Client: The target is disks large homolog 5-like, from Cricetidae: MVLTKKQKVKSLTTQLQQMTRERNELRDHLISITEEPIDNRTRSYRKPNPLFEKLKRKHEKVMSDLQCLEDEKNEVTEKFNELAKESFFYCNLQYQLAMEKYQIEDKVDLLKQENKKLMQYWVLLQKHLEDLHLAFQDQEEENRDLQTQEHQEQQSLEESLQSPVKQKELVNQEKNLAVNLQHHVTVSQMRSESLQHEPEQSSAQDESLPPTELLQQEH

The starting minibinder is: SSKRDAEILKLQLEFLNVMEIFLNSFNKIVQKGDEDMEEKLIKLGEEYAPKLKPIVSKFSPESRKSLREALEEFAEGNPHLERVVEMMFS

Predicted structure:
Amino acid sequence: MVLTKKQKVKSLTTQLQQMTRERNELRDHLISITEEPIDNRTRSYRKPNPLFEKLKRKHEKVMSDLQCLEDEKNEVTEKFNELAKESFFYCNLQYQLAMEKYQIEDKVDLLKQENKKLMQYWVLLQKHLEDLHLAFQDQEEENRDLQTQEHQEQQSLEESLQSPVKQKELVNQEKNLAVNLQHHVTVSQMRSESLQHEPEQSSAQDESLPPTELLQQEH
Amino acid sequence: SSKRDAEILKLQLEFLNVMEIFLNSFNKIVQKGDEDMEEKLIKLGEEYAPKLKPIVSKFSPESRKSLREALEEFAEGNPHLERVVEMMFS
Repeated sequence: MVLTKKQKVKSLTTQLQQMTRERNELRDHLISITEEPIDNRTRSYRKPNPLFEKLKRKHEKVMSDLQCLEDEKNEVTEKFNELAKESFFYCNLQYQLAMEKYQIEDKVDLLKQENKKLMQYWVLLQKHLEDLHLAFQDQEEENRDLQTQEHQEQQSLEESLQSPVKQKELVNQEKNLAVNLQHHVTVSQMRSESLQHEPEQSSAQDESLPPTELLQQEH
Repeated sequence: SSKRDAEILKLQLEFLNVMEIFLNSFNKIVQKGDEDMEEKLIKLGEEYAPKLKPIVSKFSPESRKSLREALEEFAEGNPHLERVVEMMFS
């Protein structure tokens, strides 16, 4: 493609130069004929010079051929402009398609990374659920042990009460009376001394679970 | 003048030869698509814009303006081609 265009441009350039030289030679020749000294015939005789007319016709032919070559030059210039634009268009289109491909590949890589993170979180969530299940089982076992212990303590208390029931009633009555007297003394002491005694807390308030709105269920 | 016409044709052919080499190399870099594609395209433009500038500087002002406008239109959206056009006509 380029070699054919280079050969055409070289040929056109050579032809333009050659035809221009020929035109200049013919023009100079025509001028020389009109400037020659008049012999015994003057220009007023209006007799055509056959050599002049022949050269004039040849000059006209060369001018016409030169115009055709200049028209061909203009066609080459127009094709030059079109070729430059087409080449840019194809390169730009190819670049834009490559940039779109890279954008898609980047998005795929990001989605793969997010999927990995979600899978890791899912595994950790299942582990937490299993730990909660085991803790619930442990608490159920502890509740059963406490109920069993309560039952055993109730039986021991009933056994000890059946044998000396009346003595324990009397002891409890004395104990209640002593508690009443001690209460009066305690109140009198607390009034006279001060009110400085502390509250104590054995708070077992454990925040073991998150807020329940995070566990709202869709089903 | 025929001397000027012959010179214009030779400049147009020289421009097309250099441009063809540049654009063929541009396309090969894009088709290969390596991670350093953008760096390679920047360096390619820096190599070829100084070769195109002396050629374009010899065109008439009207021819330069017409060519610049055409190439700017078809370079739109491609920063590498936009930069080469800017450097070539600077």

Consultant: Every structure and every effect on binding discussed here is a computed prediction, with nothing measured.

Client: The first candidate is F74G, in the binder's third helix. How does it fare?

Consultant: Predicted binding is improved, and this becomes the reference. The phenylalanine lay against target K85, F88 and F89; glycine gives up those contacts but keeps the backbone hydrogen bond to target N92. Binder M19 now reaches target A84 and S87, so removing the ring may let neighboring residues settle differently.

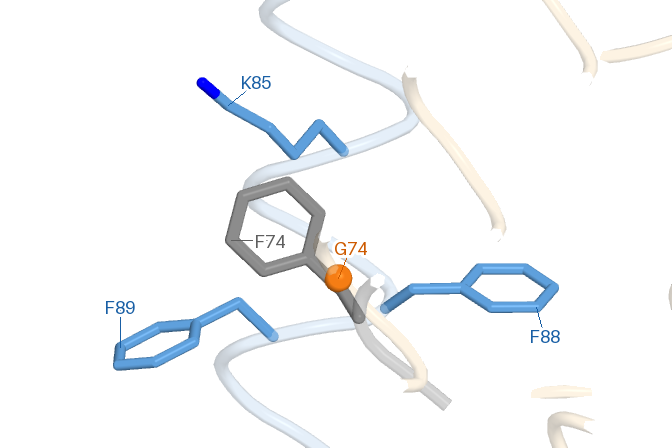
F74G beside target K85, F88 and F89, with the old side chain gray, the new residue orange and target residues blue. The close-ups each come from a single predicted structure, whose polar contacts are dashed; the text follows the consensus of the predictions, so the two can differ.

Client: What about N27L, in the first helix?

Consultant: Predicted binding is unchanged, so the swap is dropped. Asparagine touched target C91, and the more hydrophobic leucine adds target Y90 and Q94. Wider contact alone brings no evident gain.

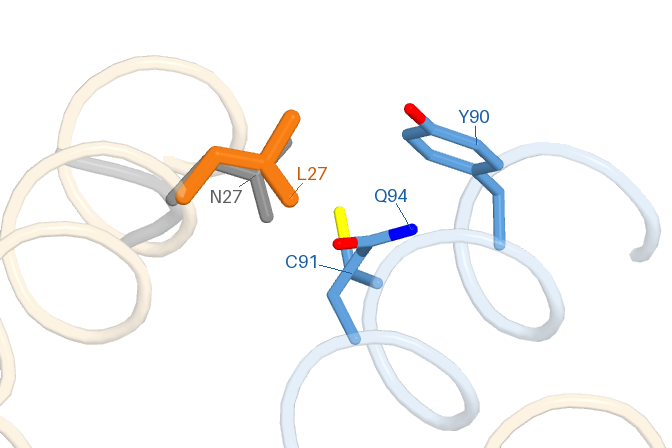
N27L with target Y90, C91 and Q94.

Client: And P79K, in the fourth helix?

Consultant: It is predicted to be harmless, and the reference stays. Proline and lysine both only graze target Y95, which may be why such different side chains serve equally well.

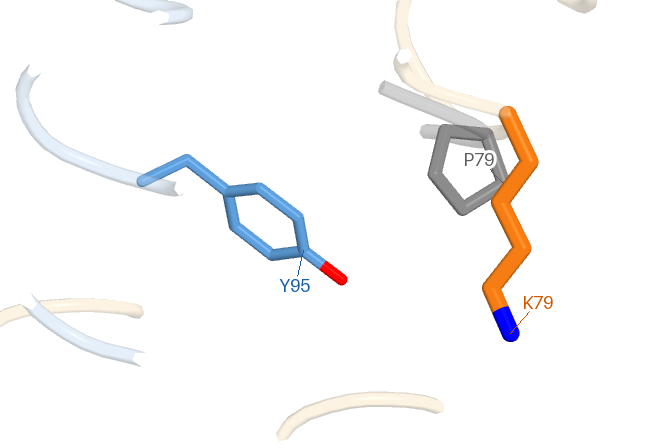
P79K near target Y95.

Client: What does L23V do in the first helix?

Consultant: The predicted effect is neutral, so L23 remains. Leucine spans target S87, F88 and C91, while the shorter valine reaches only C91. Binder F22 comes into contact with target F88, perhaps compensating.

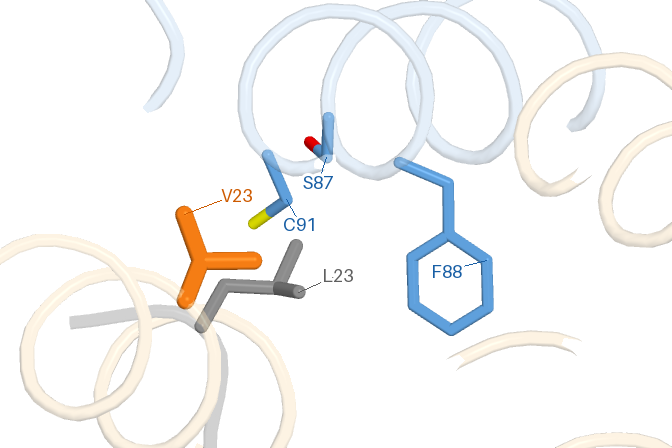
L23V alongside target S87, F88 and C91.

Client: How about F15G+L71N, in the first and third helices?

Consultant: Predicted binding is sharply reduced, and the reference stands. Binder F15 rested on target F80, and binder L71 on target A84 and F88. The binder now sits in a different pose: G15 has no stable contact, while N71 meets target F89 and hydrogen bonds to target Q96. Losing two hydrophobic side chains probably undoes the original fit, though their effects cannot be separated.

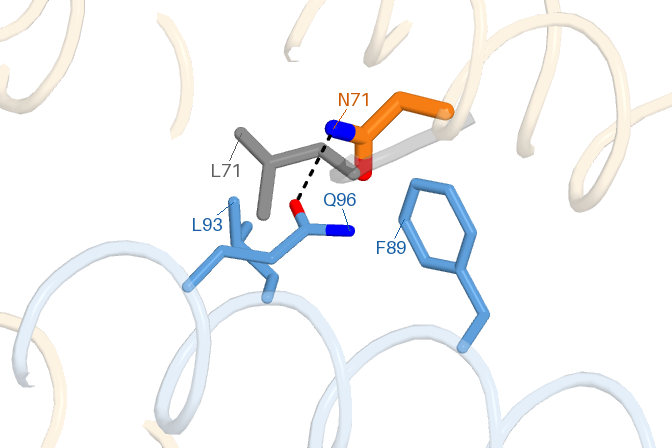
L71N with target F89, L93 and Q96, the old binder superimposed on the new pose.

Client: Next is V30M+N78G, in the first helix and the loop before the fourth.

Consultant: This pair is strongly disfavored by the calculation and is set aside. In the reference, binder V30 touches target Y95, and binder N78 touches target N92 and Y95. The candidate cannot be placed reliably, so its contacts are unknown. Methionine might crowd the site, or glycine might loosen the loop.

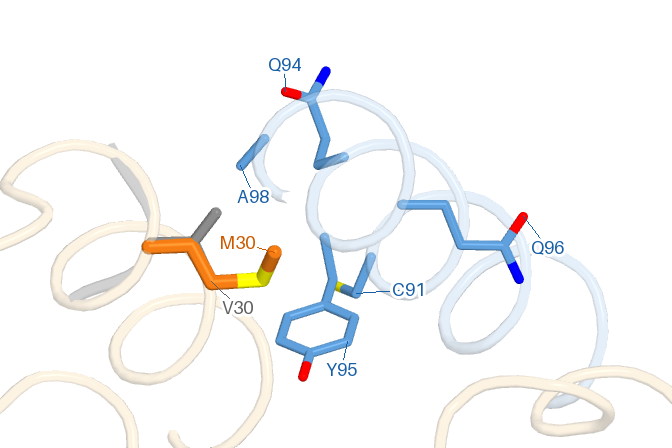
V30M overlaid on the earlier design's pose, with target C91, Q94, Y95, Q96 and A98.

Client: What happens with A75H, in the third helix?

Consultant: Predicted binding stays about level, so A75 is retained. Histidine preserves the backbone hydrogen bond to target N92 and adds contact with target F88. Meanwhile binder M19 loses target A84 and S87, so the changes may cancel.

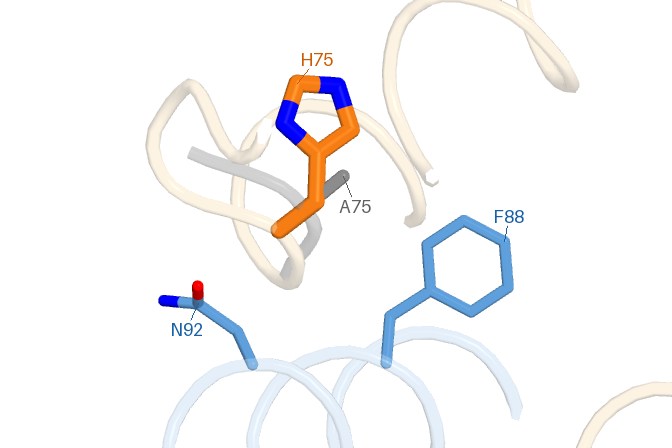
A75H next to target F88 and N92.

Client: And E76T, in the adjoining loop?

Consultant: The calculation is indifferent, and the reference holds. Both residues hydrogen bond to target N92 through the backbone, which probably leaves some freedom in the choice of side chain.

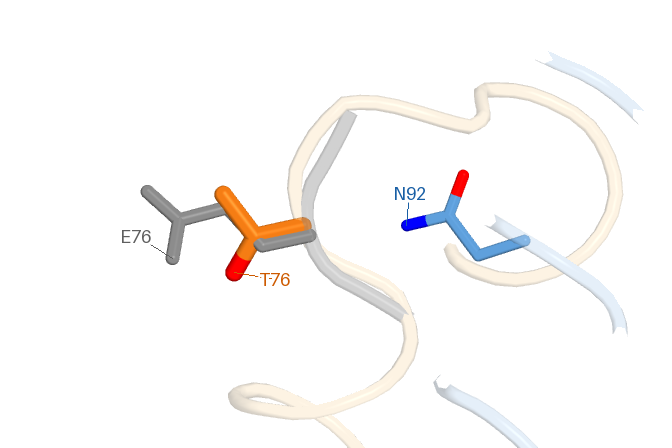
E76T with target N92.

Client: Does S66Q, in the third helix, change anything?

Consultant: It has no appreciable predicted effect and is not kept. Serine only brushes target N81, and the longer glutamine does no more, suggesting a position at the interface's margin.

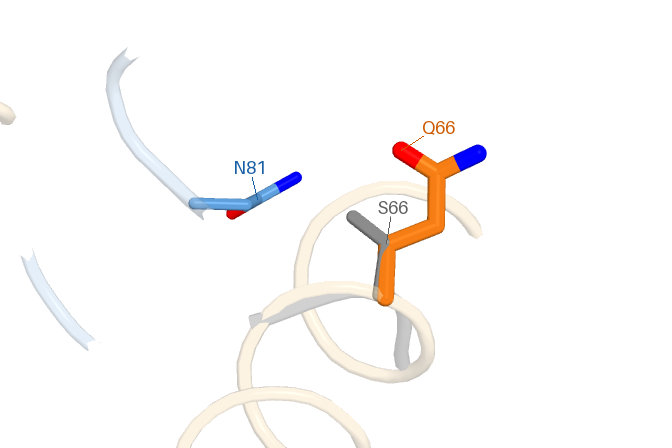
S66Q near target N81.

Client: What about I8E, in the first helix?

Consultant: The predicted effect is positive, making F74G+I8E the reference. Isoleucine scarcely reached target T77, whereas glutamate forms a salt bridge with target K73. Binder Q12 also turns its contact with target T77 into a hydrogen bond. The likely benefit is that a little-used hydrophobic group becomes a negative charge beside a positive lysine.

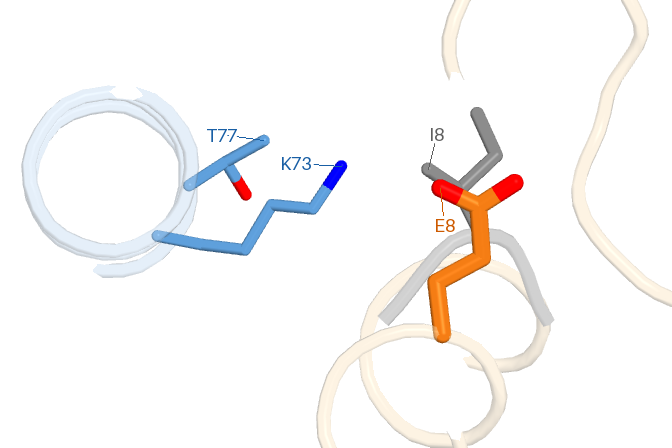
I8E with target K73 and T77.

Client: How does E73W do, in the binder's third helix?

Consultant: Predicted binding is unchanged, and so is the reference. Glutamate lies against target K85; tryptophan keeps that contact and extends to target F89. The added aromatic surface may only offset the loss of a negative charge near the lysine.

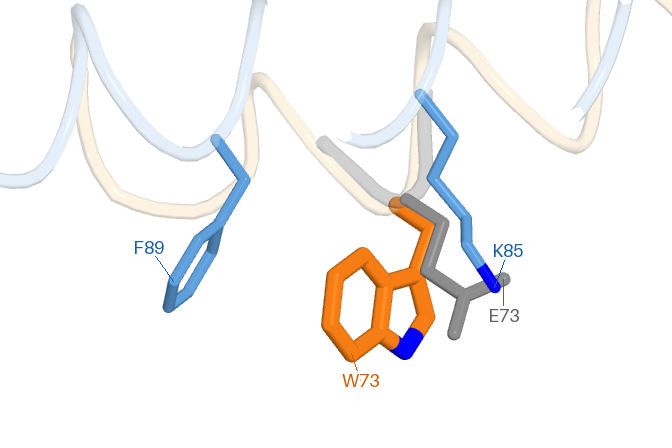
E73W beside target K85 and F89.

Client: And L67S+N78I, in the third helix and the loop after it?

Consultant: Together they are predicted to be very harmful, so neither is kept. Binder L67 made hydrophobic contact with target F80, which serine trades for a hydrogen bond to target N81. Isoleucine still touches target N92 and Y95, as asparagine did, but binder G74 loses its backbone hydrogen bond to that N92. Uncovering target F80 or disturbing the loop could each be responsible.

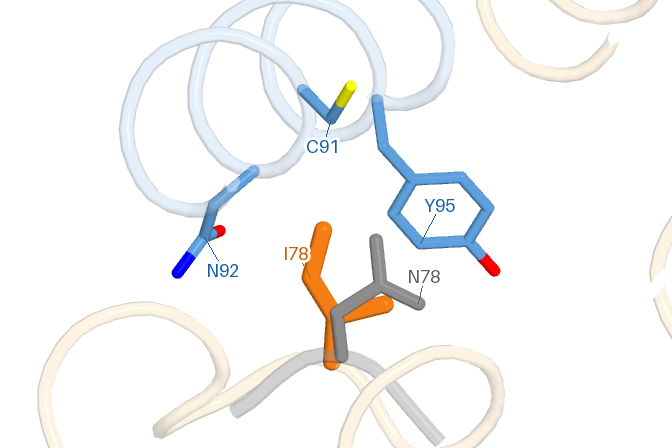
N78I with target C91, N92 and Y95.

Client: What comes of L9F, in the first helix?

Consultant: The calculation favors neither version, so L9 stays. Leucine sits among target V9, L12, T13 and K73, and phenylalanine retains all but L12. The site seems to accept a larger hydrophobic group without rewarding it.

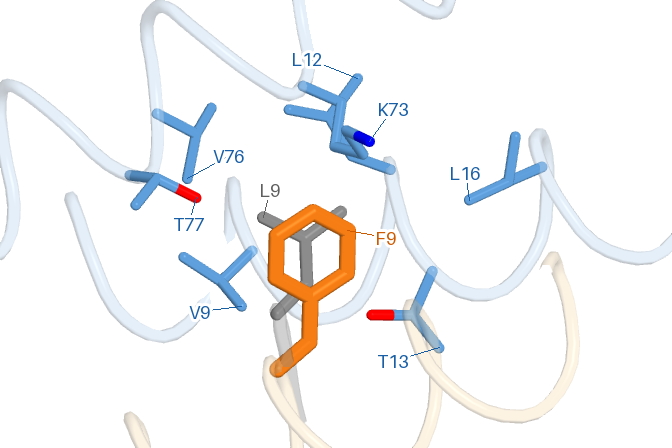
L9F among target V9, L12, T13, L16, K73, V76 and T77.

Client: And F59M, in the loop before the third helix?

Consultant: It is predicted to be harmless, though it is not carried forward. Phenylalanine rests against target F80, while methionine hardly reaches it. That particular contact therefore looks dispensable.

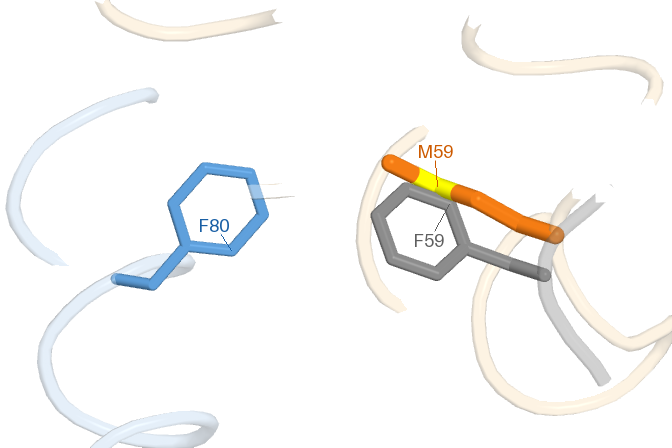
F59M near target F80.

Client: How about F15M+H80F, in the first and fourth helices?

Consultant: The net predicted effect is neutral, leaving the reference in place. Binder M15 maintains the contact with target F80, and the binder's new F80 lies against target Y95 as histidine did. Binder E38 loses its hydrogen bond to that tyrosine. The pair may be tolerated because one position stays hydrophobic and the other keeps a ring.

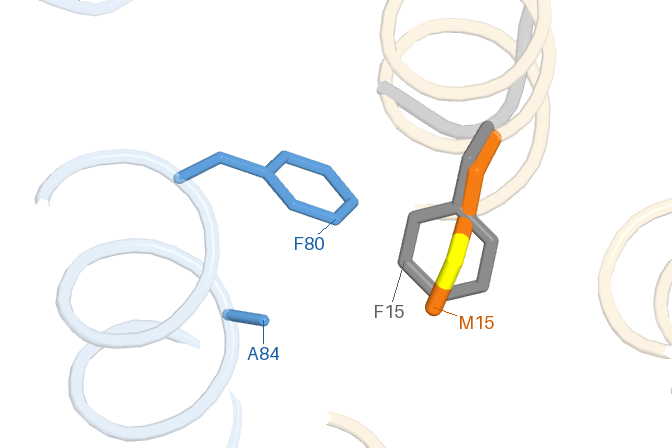
F15M with target F80 and A84.

Client: What about L16Q+M37F, in the first and second helices?

Consultant: This candidate is favored by the calculation and becomes the reference. Glutamine touches target F80, as leucine did. Binder M37 met target Y95 and Y102, whereas phenylalanine meets target M99 and Y102, neighbors well suited to an aromatic ring. Binder V30 also gains a backbone hydrogen bond to target Y102. Neither swap appears alone, so the credit belongs to the pair.

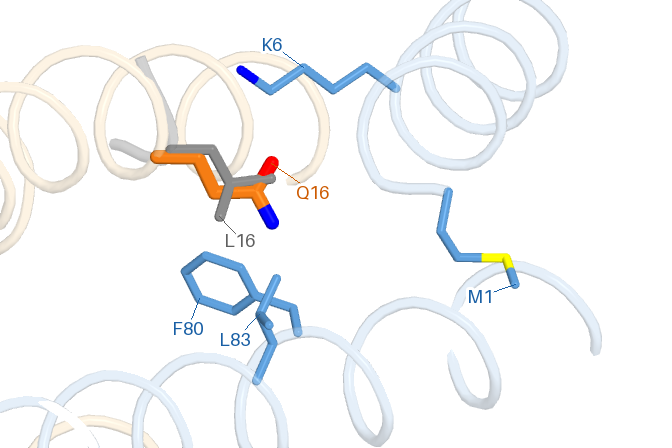
L16Q with target M1, K6, F80 and L83.

Client: Which design is best overall?

Consultant: It carries I8E+L16Q+M37F+F74G. Predicted binding is greatly improved over the start, and the interface is modelled with confidence. Its sequence is: SSKRDAEELKLQLEFQNVMEIFLNSFNKIVQKGDEDFEEKLIKLGEEYAPKLKPIVSKFSPESRKSLREALEEGAEGNPHLERVVEMMFS

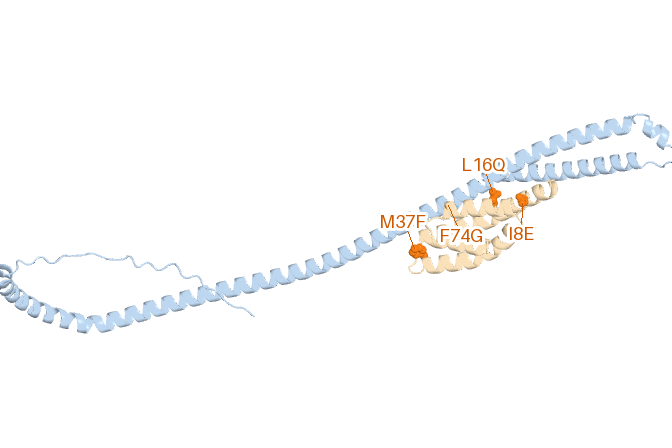
The final complex, with the target pale blue, the binder pale orange and side chains that differ from the start as orange spheres.

Client: So what does this target want from a binder?

Consultant: The predictions favor hydrophobic cover for the aromatic residues along its helical surface. Binder F15 and L67 meet target F80, binder M19, L23, L71, L81 and V85 surround target F88, and binder F26, V30 and L41 meet target Y95. Swaps that stay hydrophobic are tolerated at binder positions 9, 15, 23 and 59.

Polar contacts complete the modelled fit: an acid at binder position 8 pairs with target K73, and the loop holding binder E76 and N78 hydrogen bonds to target N92. The calculation also prefers glycine to phenylalanine at binder position 74, and favors binder Q16 together with F37.

Extra bulk at binder positions 27, 73 and 75 earns no predicted gain. The combinations to avoid are F15G+L71N, V30M+N78G and L67S+N78I. Since those swaps appear only in pairs, the cautious reading of the predictions is to keep binder positions 15, 67 and 71 large and hydrophobic, and to preserve binder V30 and N78.